This site on a HIT domain-containing protein from Blastocystis sp. subtype 1 poses a mixed chemical problem. Hydrophobic side chains lie among histidines, charged groups and exposed loop backbone, and any polar group that a binder buries needs a partner to replace the water it loses. All structures and binding effects described here are computed, not measured.

Target: MMHPGCAVRAMATGESTLFEKIANKSIPSKLLFEDDVCCAFYDVHPCAPVHFLVVPKKCENLTQLRYMRDDQEALVGHLMHVASKLAIREGLGDGYRIVVNDGKDALQSVFHLHIHVIGGKKCGWPPI

Starting nanobody: QVQLQESGGGLVQPGGSLTLSCAASGYTSNTGLLGWFRQAPGKENEGVAAIMIIRDIITYADSVKGRFTISRDNAKDTVYLRMNSLKPEDTAIYYCASLTRRRSGDGYKFYWGQGTQVTVSS

In silico complex, binder last:
Amino acid sequence: MMHPGCAVRAMATGESTLFEKIANKSIPSKLLFEDDVCCAFYDVHPCAPVHFLVVPKKCENLTQLRYMRDDQEALVGHLMHVASKLAIREGLGDGYRIVVNDGKDALQSVFHLHIHVIGGKKCGWPPI
Amino acid sequence: QVQLQESGGGLVQPGGSLTLSCAASGYTSNTGLLGWFRQAPGKENEGVAAIMIIRDIITYADSVKGRFTISRDNAKDTVYLRMNSLKPEDTAIYYCASLTRRRSGDGYKFYWGQGTQVTVSS
Repeated sequence: MMHPGCAVRAMATGESTLFEKIANKSIPSKLLFEDDVCCAFYDVHPCAPVHFLVVPKKCENLTQLRYMRDDQEALVGHLMHVASKLAIREGLGDGYRIVVNDGKDALQSVFHLHIHVIGGKKCGWPPI
Repeated sequence: QVQLQESGGGLVQPGGSLTLSCAASGYTSNTGLLGWFRQAPGKENEGVAAIMIIRDIITYADSVKGRFTISRDNAKDTVYLRMNSLKPEDTAIYYCASLTRRRSGDGYKFYWGQGTQVTVSS
């Protein structure tokens, strides 16, 4: 039996990540935003009334924020700008929180850079 | 864990119709996306149609838009794929799949059914 579970193994061997598959439409998903380098889409199990992700279309070395190269500052700045513009469009003018998880203590479990944008309710403080 | 069981596959002539169903059981409260994928002989797995459960957003692959309809019966934890105007190119094993929030992180895990064969031939 051929099982589509090979997608997880493909990630281990350098094949497309989950978010790359969303970006290239191999997984049917509605995109909130798309340009040549990035896309955004709702988190499928949100933690707040508005919760979406902004990701680079290609993972490459950006498995974690810590691996960003100097020549990728413009790309990551663009991701943040897209996140902020989409937040306003999604009705978060009264405030939102941006989260990037890097590594085990941050509970990162998809190793493809993704920016969470979270809002639509009053956030708590401290943030953890 | 989520368990998925497909049914409704079979042999149908071109232009015909078929409806697949998928019963989901187990721990389904963290399911975010539920949908259909297919794999034709010698080809890669491709997404066909999906429902984002919480926002009730439906998405189709371009190759099936206008011909296939995905729907869901929330009371029975069942998702359906109604396939109309079937073509030989739709011949494949169809898999029900769930993208479920991982309990221990910010990611997701796919759960897959065993598949049901759809054959479109004259």

Numbering is sequential along each chain, with no antibody scheme, and every change is in the binder. In the starting design, the first running best, the CDR3 loop sets Arg101 and Tyr108 against target Asp43 and His45, while its Asp106 hydrogen-bonds to target Asn101, His114 and His116. CDR2 covers target Tyr42, and CDR1 meets target Val44.

## Mutant 1

Tyrosine in place of Leu99, serine in place of Arg101 and tyrosine in place of Arg102 give a predicted loss. Tyr99 packs more fully against target Leu18 and Val44, but serine cannot keep arginine's salt bridge to target Asp43. The binder shifts and its Asp106 loses hydrogen bonds, so the added packing probably fails to repay the polar losses.

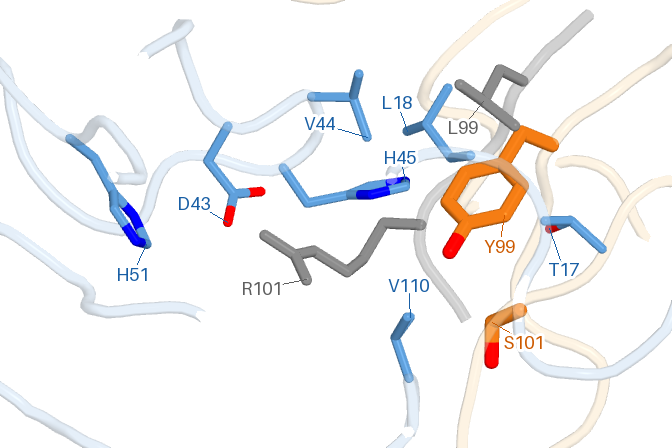
Tyrosine in place of Leu99 and serine in place of Arg101 (old side chains gray, new orange), near target Leu18, Asp43 and Val44 (blue). Each close-up shows one of several predicted models, with close polar atoms joined by dashes; a bond that most other predictions lack is treated as absent in the text.

## Mutant 2

Asparagine in place of Thr31, leucine in place of Ile57 and serine in place of Arg101 are predicted to impair binding greatly. No reliable pose emerges, so new contacts are unknown. Removing the salt bridge to target Asp43 is again a plausible contributor.

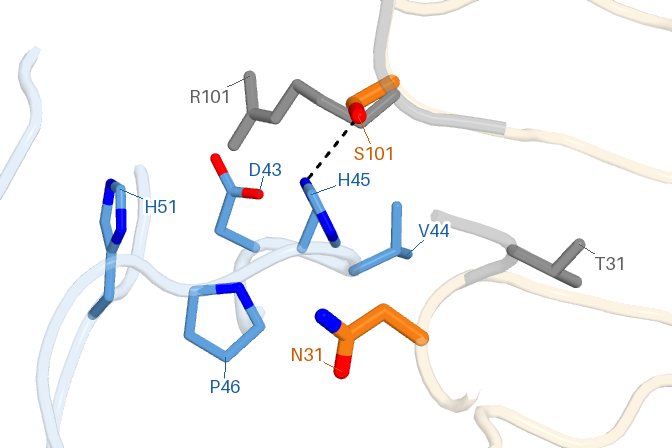
Serine in place of Arg101 and asparagine in place of Thr31, near target Asp43 and His45.

## Mutant 3

Serine in place of both Arg55 and Arg101, with methionine in place of Phe110, brings a predicted loss. Ser101 still touches target His45 but forms no salt bridge, and Ser55 lets go of target Tyr42. Methionine only grazes target Ile27, where the ring covered both it and Leu18.

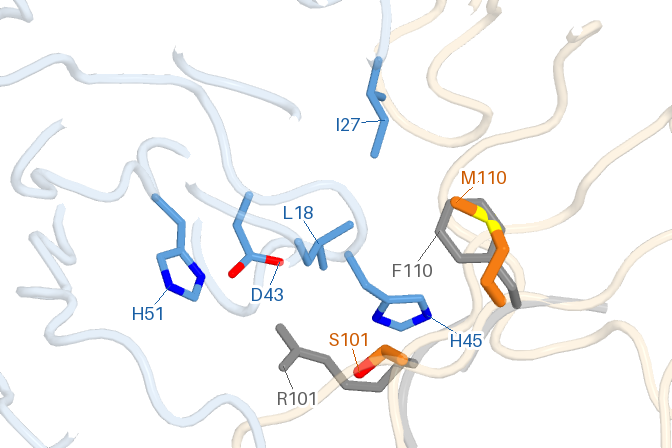
Serine in place of Arg101 and methionine in place of Phe110, near target Leu18, Ile27 and Asp43.

## Mutant 4

With tyrosine in place of Arg55, threonine in place of Gly107 and glutamine in place of Tyr108, the predicted loss is large. The binder cannot be placed with confidence. Tyr108 had lain across target Asp43, Val44 and His45, a surface that glutamine may cover poorly.

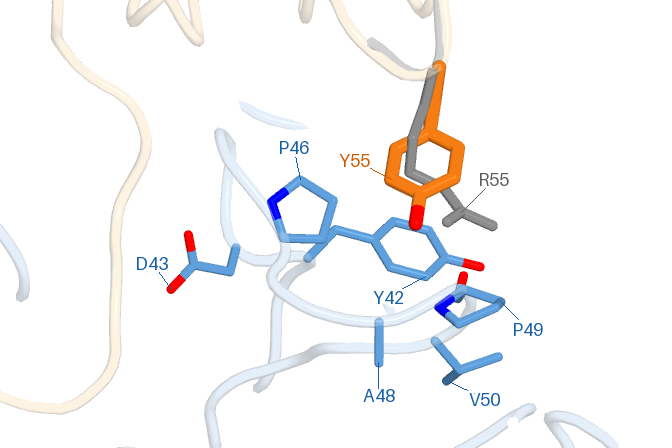
Tyrosine in place of Arg55, overlaid on the earlier pose near target Tyr42 and Pro49.

## Mutant 5

Tryptophan in place of Asn30, threonine in place of Arg55 and asparagine in place of Asp106 produce a large predicted loss, with no dependable pose. Asparagine matches aspartate in size but lacks its charge and swaps an acceptor oxygen for a donor group, which could upset the bonds to target Asn101, His114 and His116.

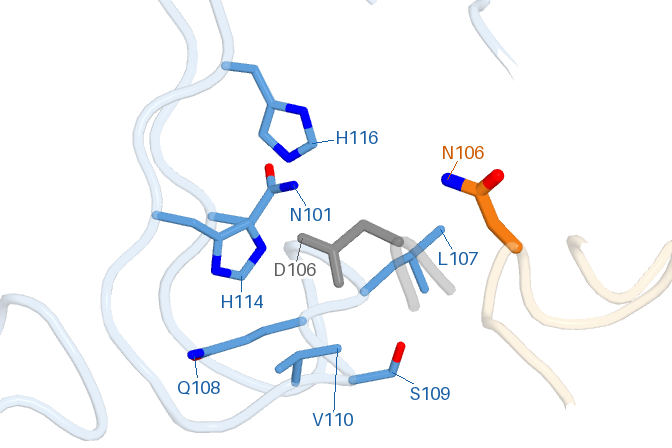
Asparagine in place of Asp106, overlaid on the earlier pose near target Asn101, His114 and His116.

## Mutant 6

Leucine in place of Met52, threonine in place of Arg103 and phenylalanine in place of Tyr108 are predicted to impair binding. Phe108 keeps the ring's packing but loses hydrogen bonds to target Asp43 and the His45 backbone, suggesting that the hydroxyl matters. Leu52 also gives up target Tyr42, while position 103 makes no lasting contact either way.

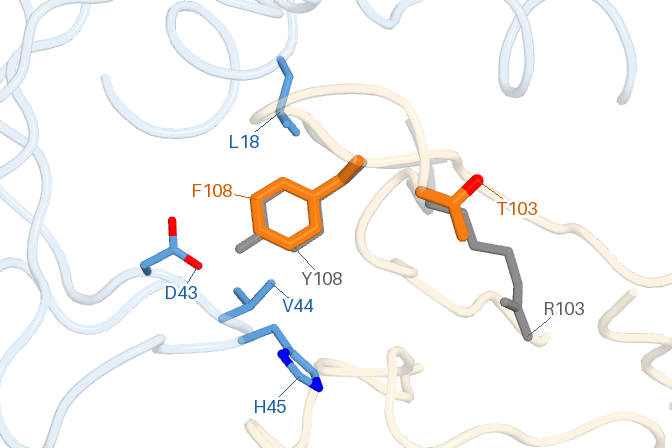
Phenylalanine in place of Tyr108 and threonine in place of Arg103, with target Asp43, Val44 and His45.

## Mutant 7

Tyrosine in place of Leu33, glutamine in place of Met52 and tryptophan in place of Phe110 yield a predicted gain, and all three enter the running best. Tyr33 retains target Val44 and adds packing and a backbone hydrogen bond at target Pro28. Gln52 trades packing against target Tyr42 for a hydrogen bond to target Ser29, and Trp110 still covers target Leu18 and Ile27. Pairing polar groups while keeping hydrophobic cover may explain the gain.

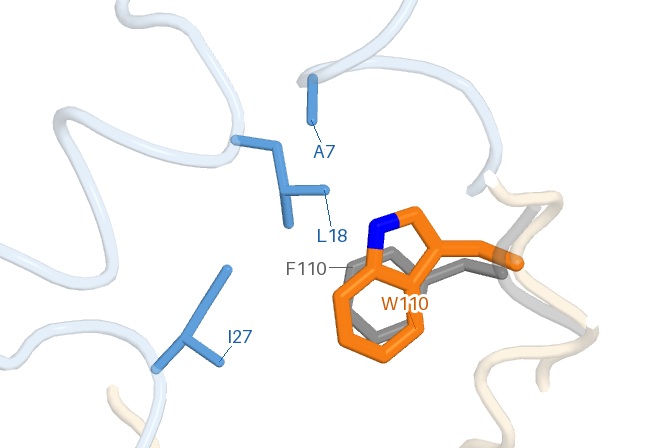
Tryptophan in place of Phe110, near target Ala7, Leu18 and Ile27.

## Mutant 8

Tyrosine in place of Asn30, asparagine in place of Thr100 and glycine in place of Ser104 are predicted to improve binding, making this the running best. The new residues hardly touch the target. A backbone hydrogen bond to target His45 passes from binder position 30 to binder Ser29, and binder Ile54 regains contact with that histidine, but the contacts offer no clear explanation.

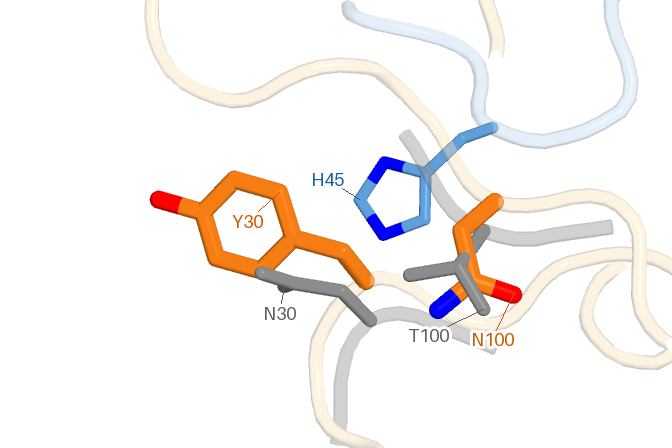
Tyrosine in place of Asn30 and asparagine in place of Thr100, near target His45.

## Mutant 9

Restoring asparagine in place of Tyr30, leucine in place of Tyr33 and serine in place of Gly104 causes a large predicted loss. Leu33 keeps target Val44 but loses Ile27 and Pro28, and binder Gln52 loses its bond to target Ser29. The other two positions had little contact, so Tyr33 is the likeliest to be missed.

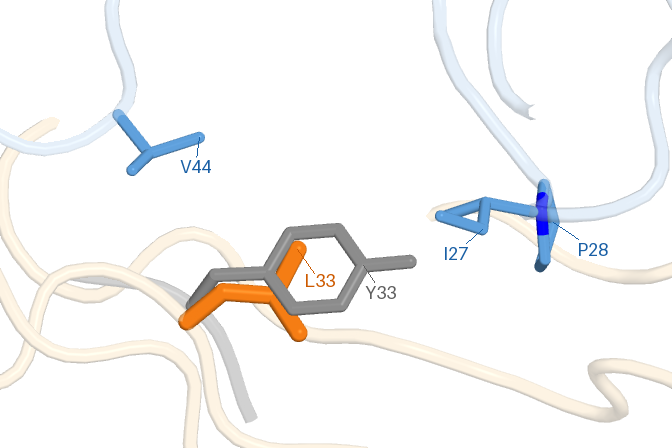
Leucine in place of Tyr33, near target Ile27, Pro28 and Val44.

## Mutant 10

Glycine in place of Arg55, tyrosine in place of Ile57 and phenylalanine in place of Gly105 bring a predicted gain and join the running best. Phe105 rests against target Leu107 and Ser109, where glycine offered almost nothing, and Tyr57 keeps contact with target Lys30 and Tyr42. The added ring surface may outweigh Arg55's lost hydrogen bonds to target Tyr42 and Pro49.

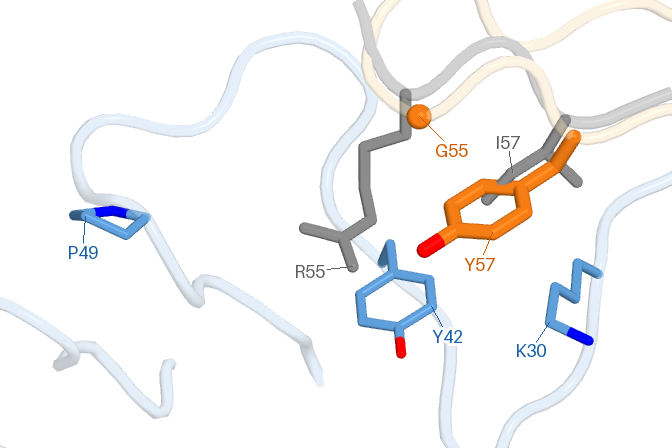
Tyrosine in place of Ile57 and glycine in place of Arg55, near target Lys30, Tyr42 and Pro49.

## Mutant 11

Leucine in place of Tyr33, proline in place of Tyr57 and asparagine in place of Asp106 are predicted to impair binding severely. The pose is uncertain. Two packing rings disappear along with the charge facing target His114 and His116, so no single change can be blamed.

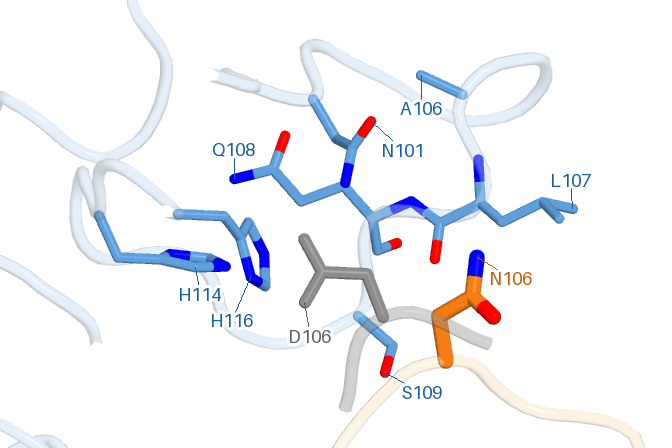
Asparagine in place of Asp106, overlaid on the earlier pose near target Ser109, His114 and His116.

## Mutant 12

From phenylalanine in place of Gly32, arginine in place of Ala50 and leucine in place of Asp106 comes a large predicted loss. The binder docks differently, with Leu106 against target Phe33 and Val82, and Phe32 against target Ala74 and Leu75. Leucine cannot make aspartate's side-chain hydrogen bonds, and the two enlarged residues may crowd the original interface.

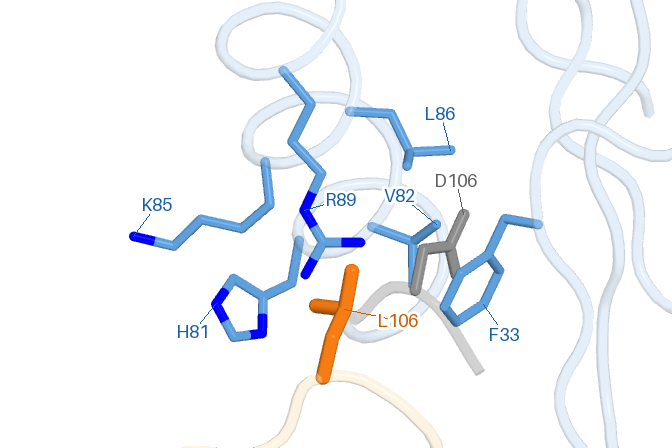
Leucine in place of Asp106 near target Phe33, His81 and Val82, with the old binder overlaid on the new pose.

## Mutant 13

Leucine in place of Gly32, serine in place of Ala50 and isoleucine in place of Asp106 also give a large predicted loss. In another altered pose, Leu32 meets target His78 and Ile106 meets target Phe33 and Lys85. Position 50 stays small here, which points toward the lost aspartate or glycine as the cause.

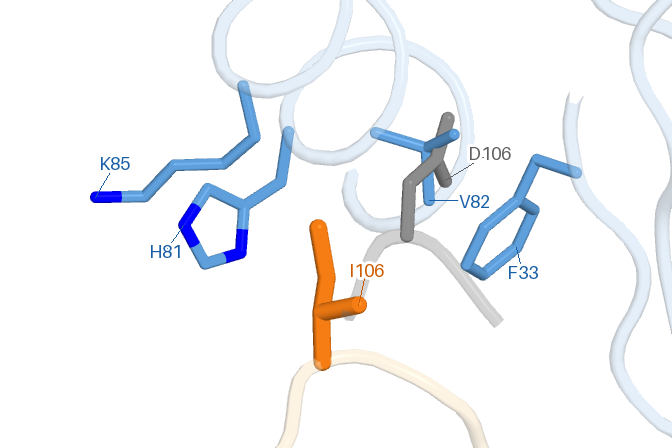
Isoleucine in place of Asp106 near target Phe33 and Lys85, with the old binder overlaid on the new pose.

## Mutant 14

Isoleucine in place of Tyr33, methionine in place of Gln52 and arginine in place of Ile54 are predicted to impair binding sharply. Ile33 and Met52 cannot supply the former hydrogen bonds to target Pro28, Ser29 and Lys30, and Arg54 loses isoleucine's packing against target Pro46. Each spot seems to receive the opposite of the chemistry that suits it.

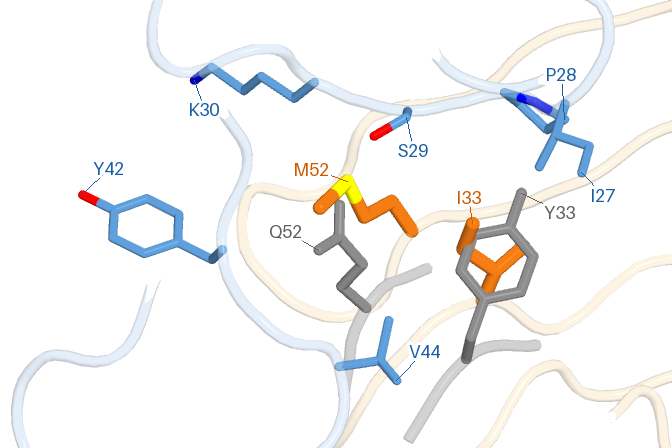
Isoleucine in place of Tyr33 and methionine in place of Gln52, near target Pro28, Ser29 and Lys30.

## Mutant 15

With leucine in place of Ile54, phenylalanine in place of Tyr57 and lysine in place of Arg101, there is a large predicted loss and no trustworthy pose. Lysine keeps the charge but may not reproduce the fit of arginine's flat guanidinium group against target Asp43 and His45. The other changes could also contribute.

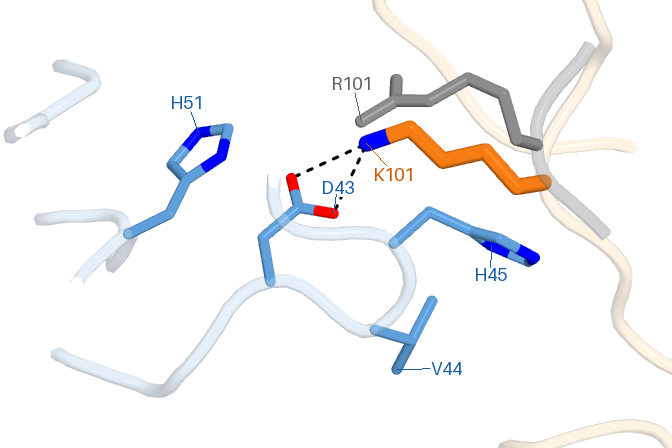
Lysine in place of Arg101, near target Asp43 and His45.

## Mutant 16

Methionine in place of Tyr30, arginine in place of Tyr57 and valine in place of Phe105 lead to a predicted loss. Arg57 preserves contact with target Lys30 and Tyr42, but Met30 leaves target His45 and Val105 falls short of target Leu107. Binder Gln52 also exchanges its hydrogen bonds to target Ser29 and Lys30 for one to the Asp43 backbone.

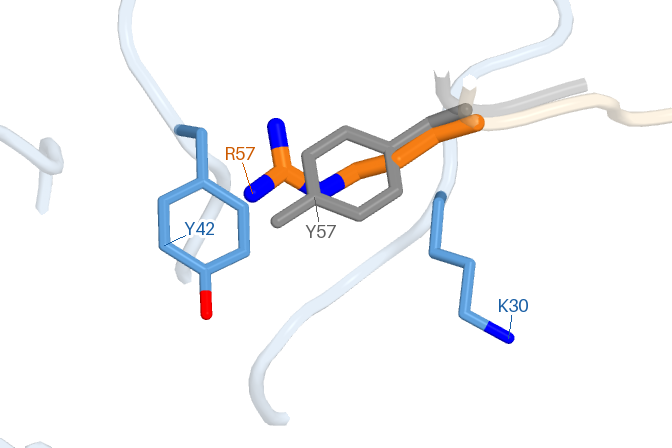
Arginine in place of Tyr57, near target Lys30 and Tyr42.

## Mutant 17

Asparagine in place of Tyr30, isoleucine in place of Tyr57 and serine in place of Arg102 are predicted to impair binding. Ile57 keeps the same target neighbors, and binder Thr31 picks up target His45 as position 30 releases it. Binder Gln52 again loses its bonds to target Ser29 and Lys30, hinting that one of the tyrosines helps position it.

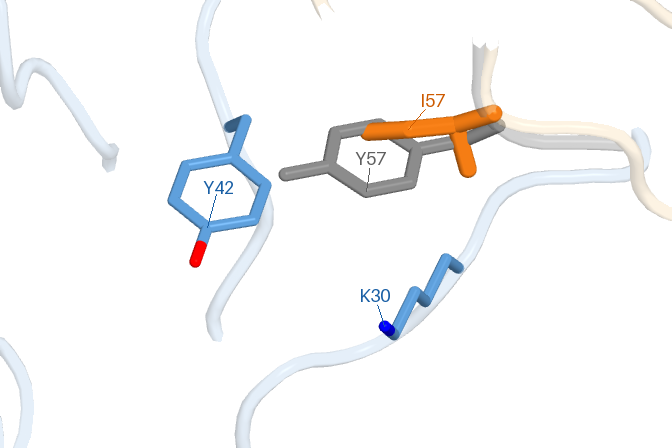
Isoleucine in place of Tyr57, near target Lys30 and Tyr42.

## Mutant 18

Tryptophan in place of Gly32, glycine in place of Phe105 and phenylalanine in place of Tyr108 result in a large predicted loss. The binder relocates, bringing Trp32 and Phe108 against target His78 and leaving position 105 without a partner. Every enlargement of Gly32 accompanies a different pose, here even with Asp106 intact, so that position probably has little room.

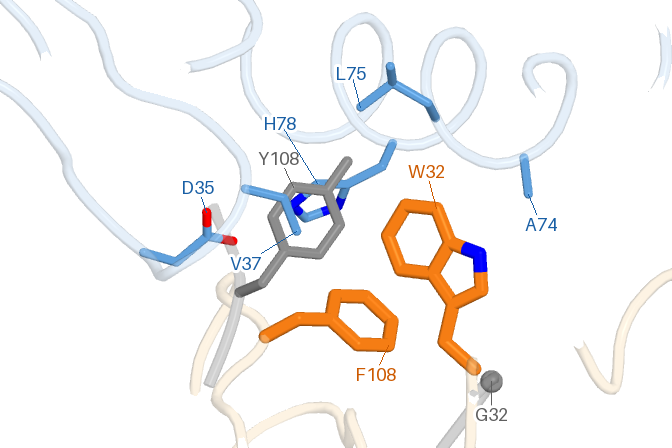
Phenylalanine in place of Tyr108 and tryptophan in place of Gly32 near target Asp35 and His78, with the old binder overlaid on the new pose.

## What the predictions favor

The overall best is mutant 10, which includes the changes from mutants 7 and 8. It has a confidently modelled interface and a large predicted gain over the start.

Final nanobody: QVQLQESGGGLVQPGGSLTLSCAASGYTSYTGYLGWFRQAPGKENEGVAAIQIIGDYITYADSVKGRFTISRDNAKDTVYLRMNSLKPEDTAIYYCASLNRRRGFDGYKWYWGQGTQVTVSS

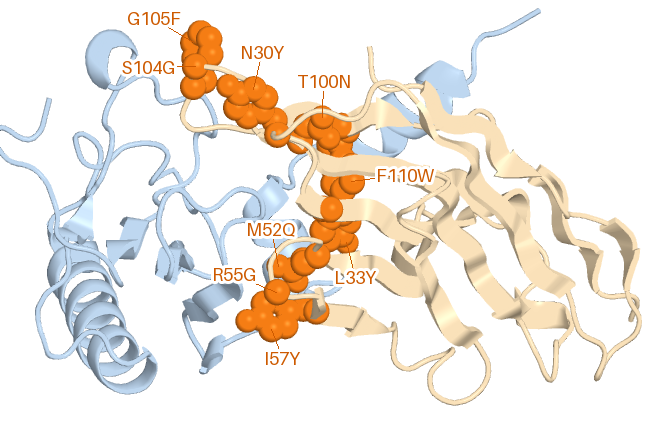
The final complex, with the target pale blue, the binder pale orange and side chains that differ from the start as orange spheres.

Because the changes come in threes, preferences at single positions are inferences. The predictions favor a precise polar core in CDR3: aspartate at 106 for target Asn101, His114 and His116, arginine at 101 for target Asp43, and tyrosine at 108 to combine packing with another bond to Asp43. Along the target loop from Pro28 to Lys30, they favor hydrogen-bonding side chains, namely binder Tyr33 and Gln52.

Around this core they favor packing, mostly aromatic: Trp110 on target Leu18 and Ile27, Phe105 on target Leu107, Tyr57 on target Lys30 and Tyr42, Tyr30 on target His45, and Ile54 on target Pro46. In the binder, they disfavor neutralizing Asp106, replacing Arg101 even with lysine, enlarging Gly32, and stripping the polar groups from positions 33, 52 or 108.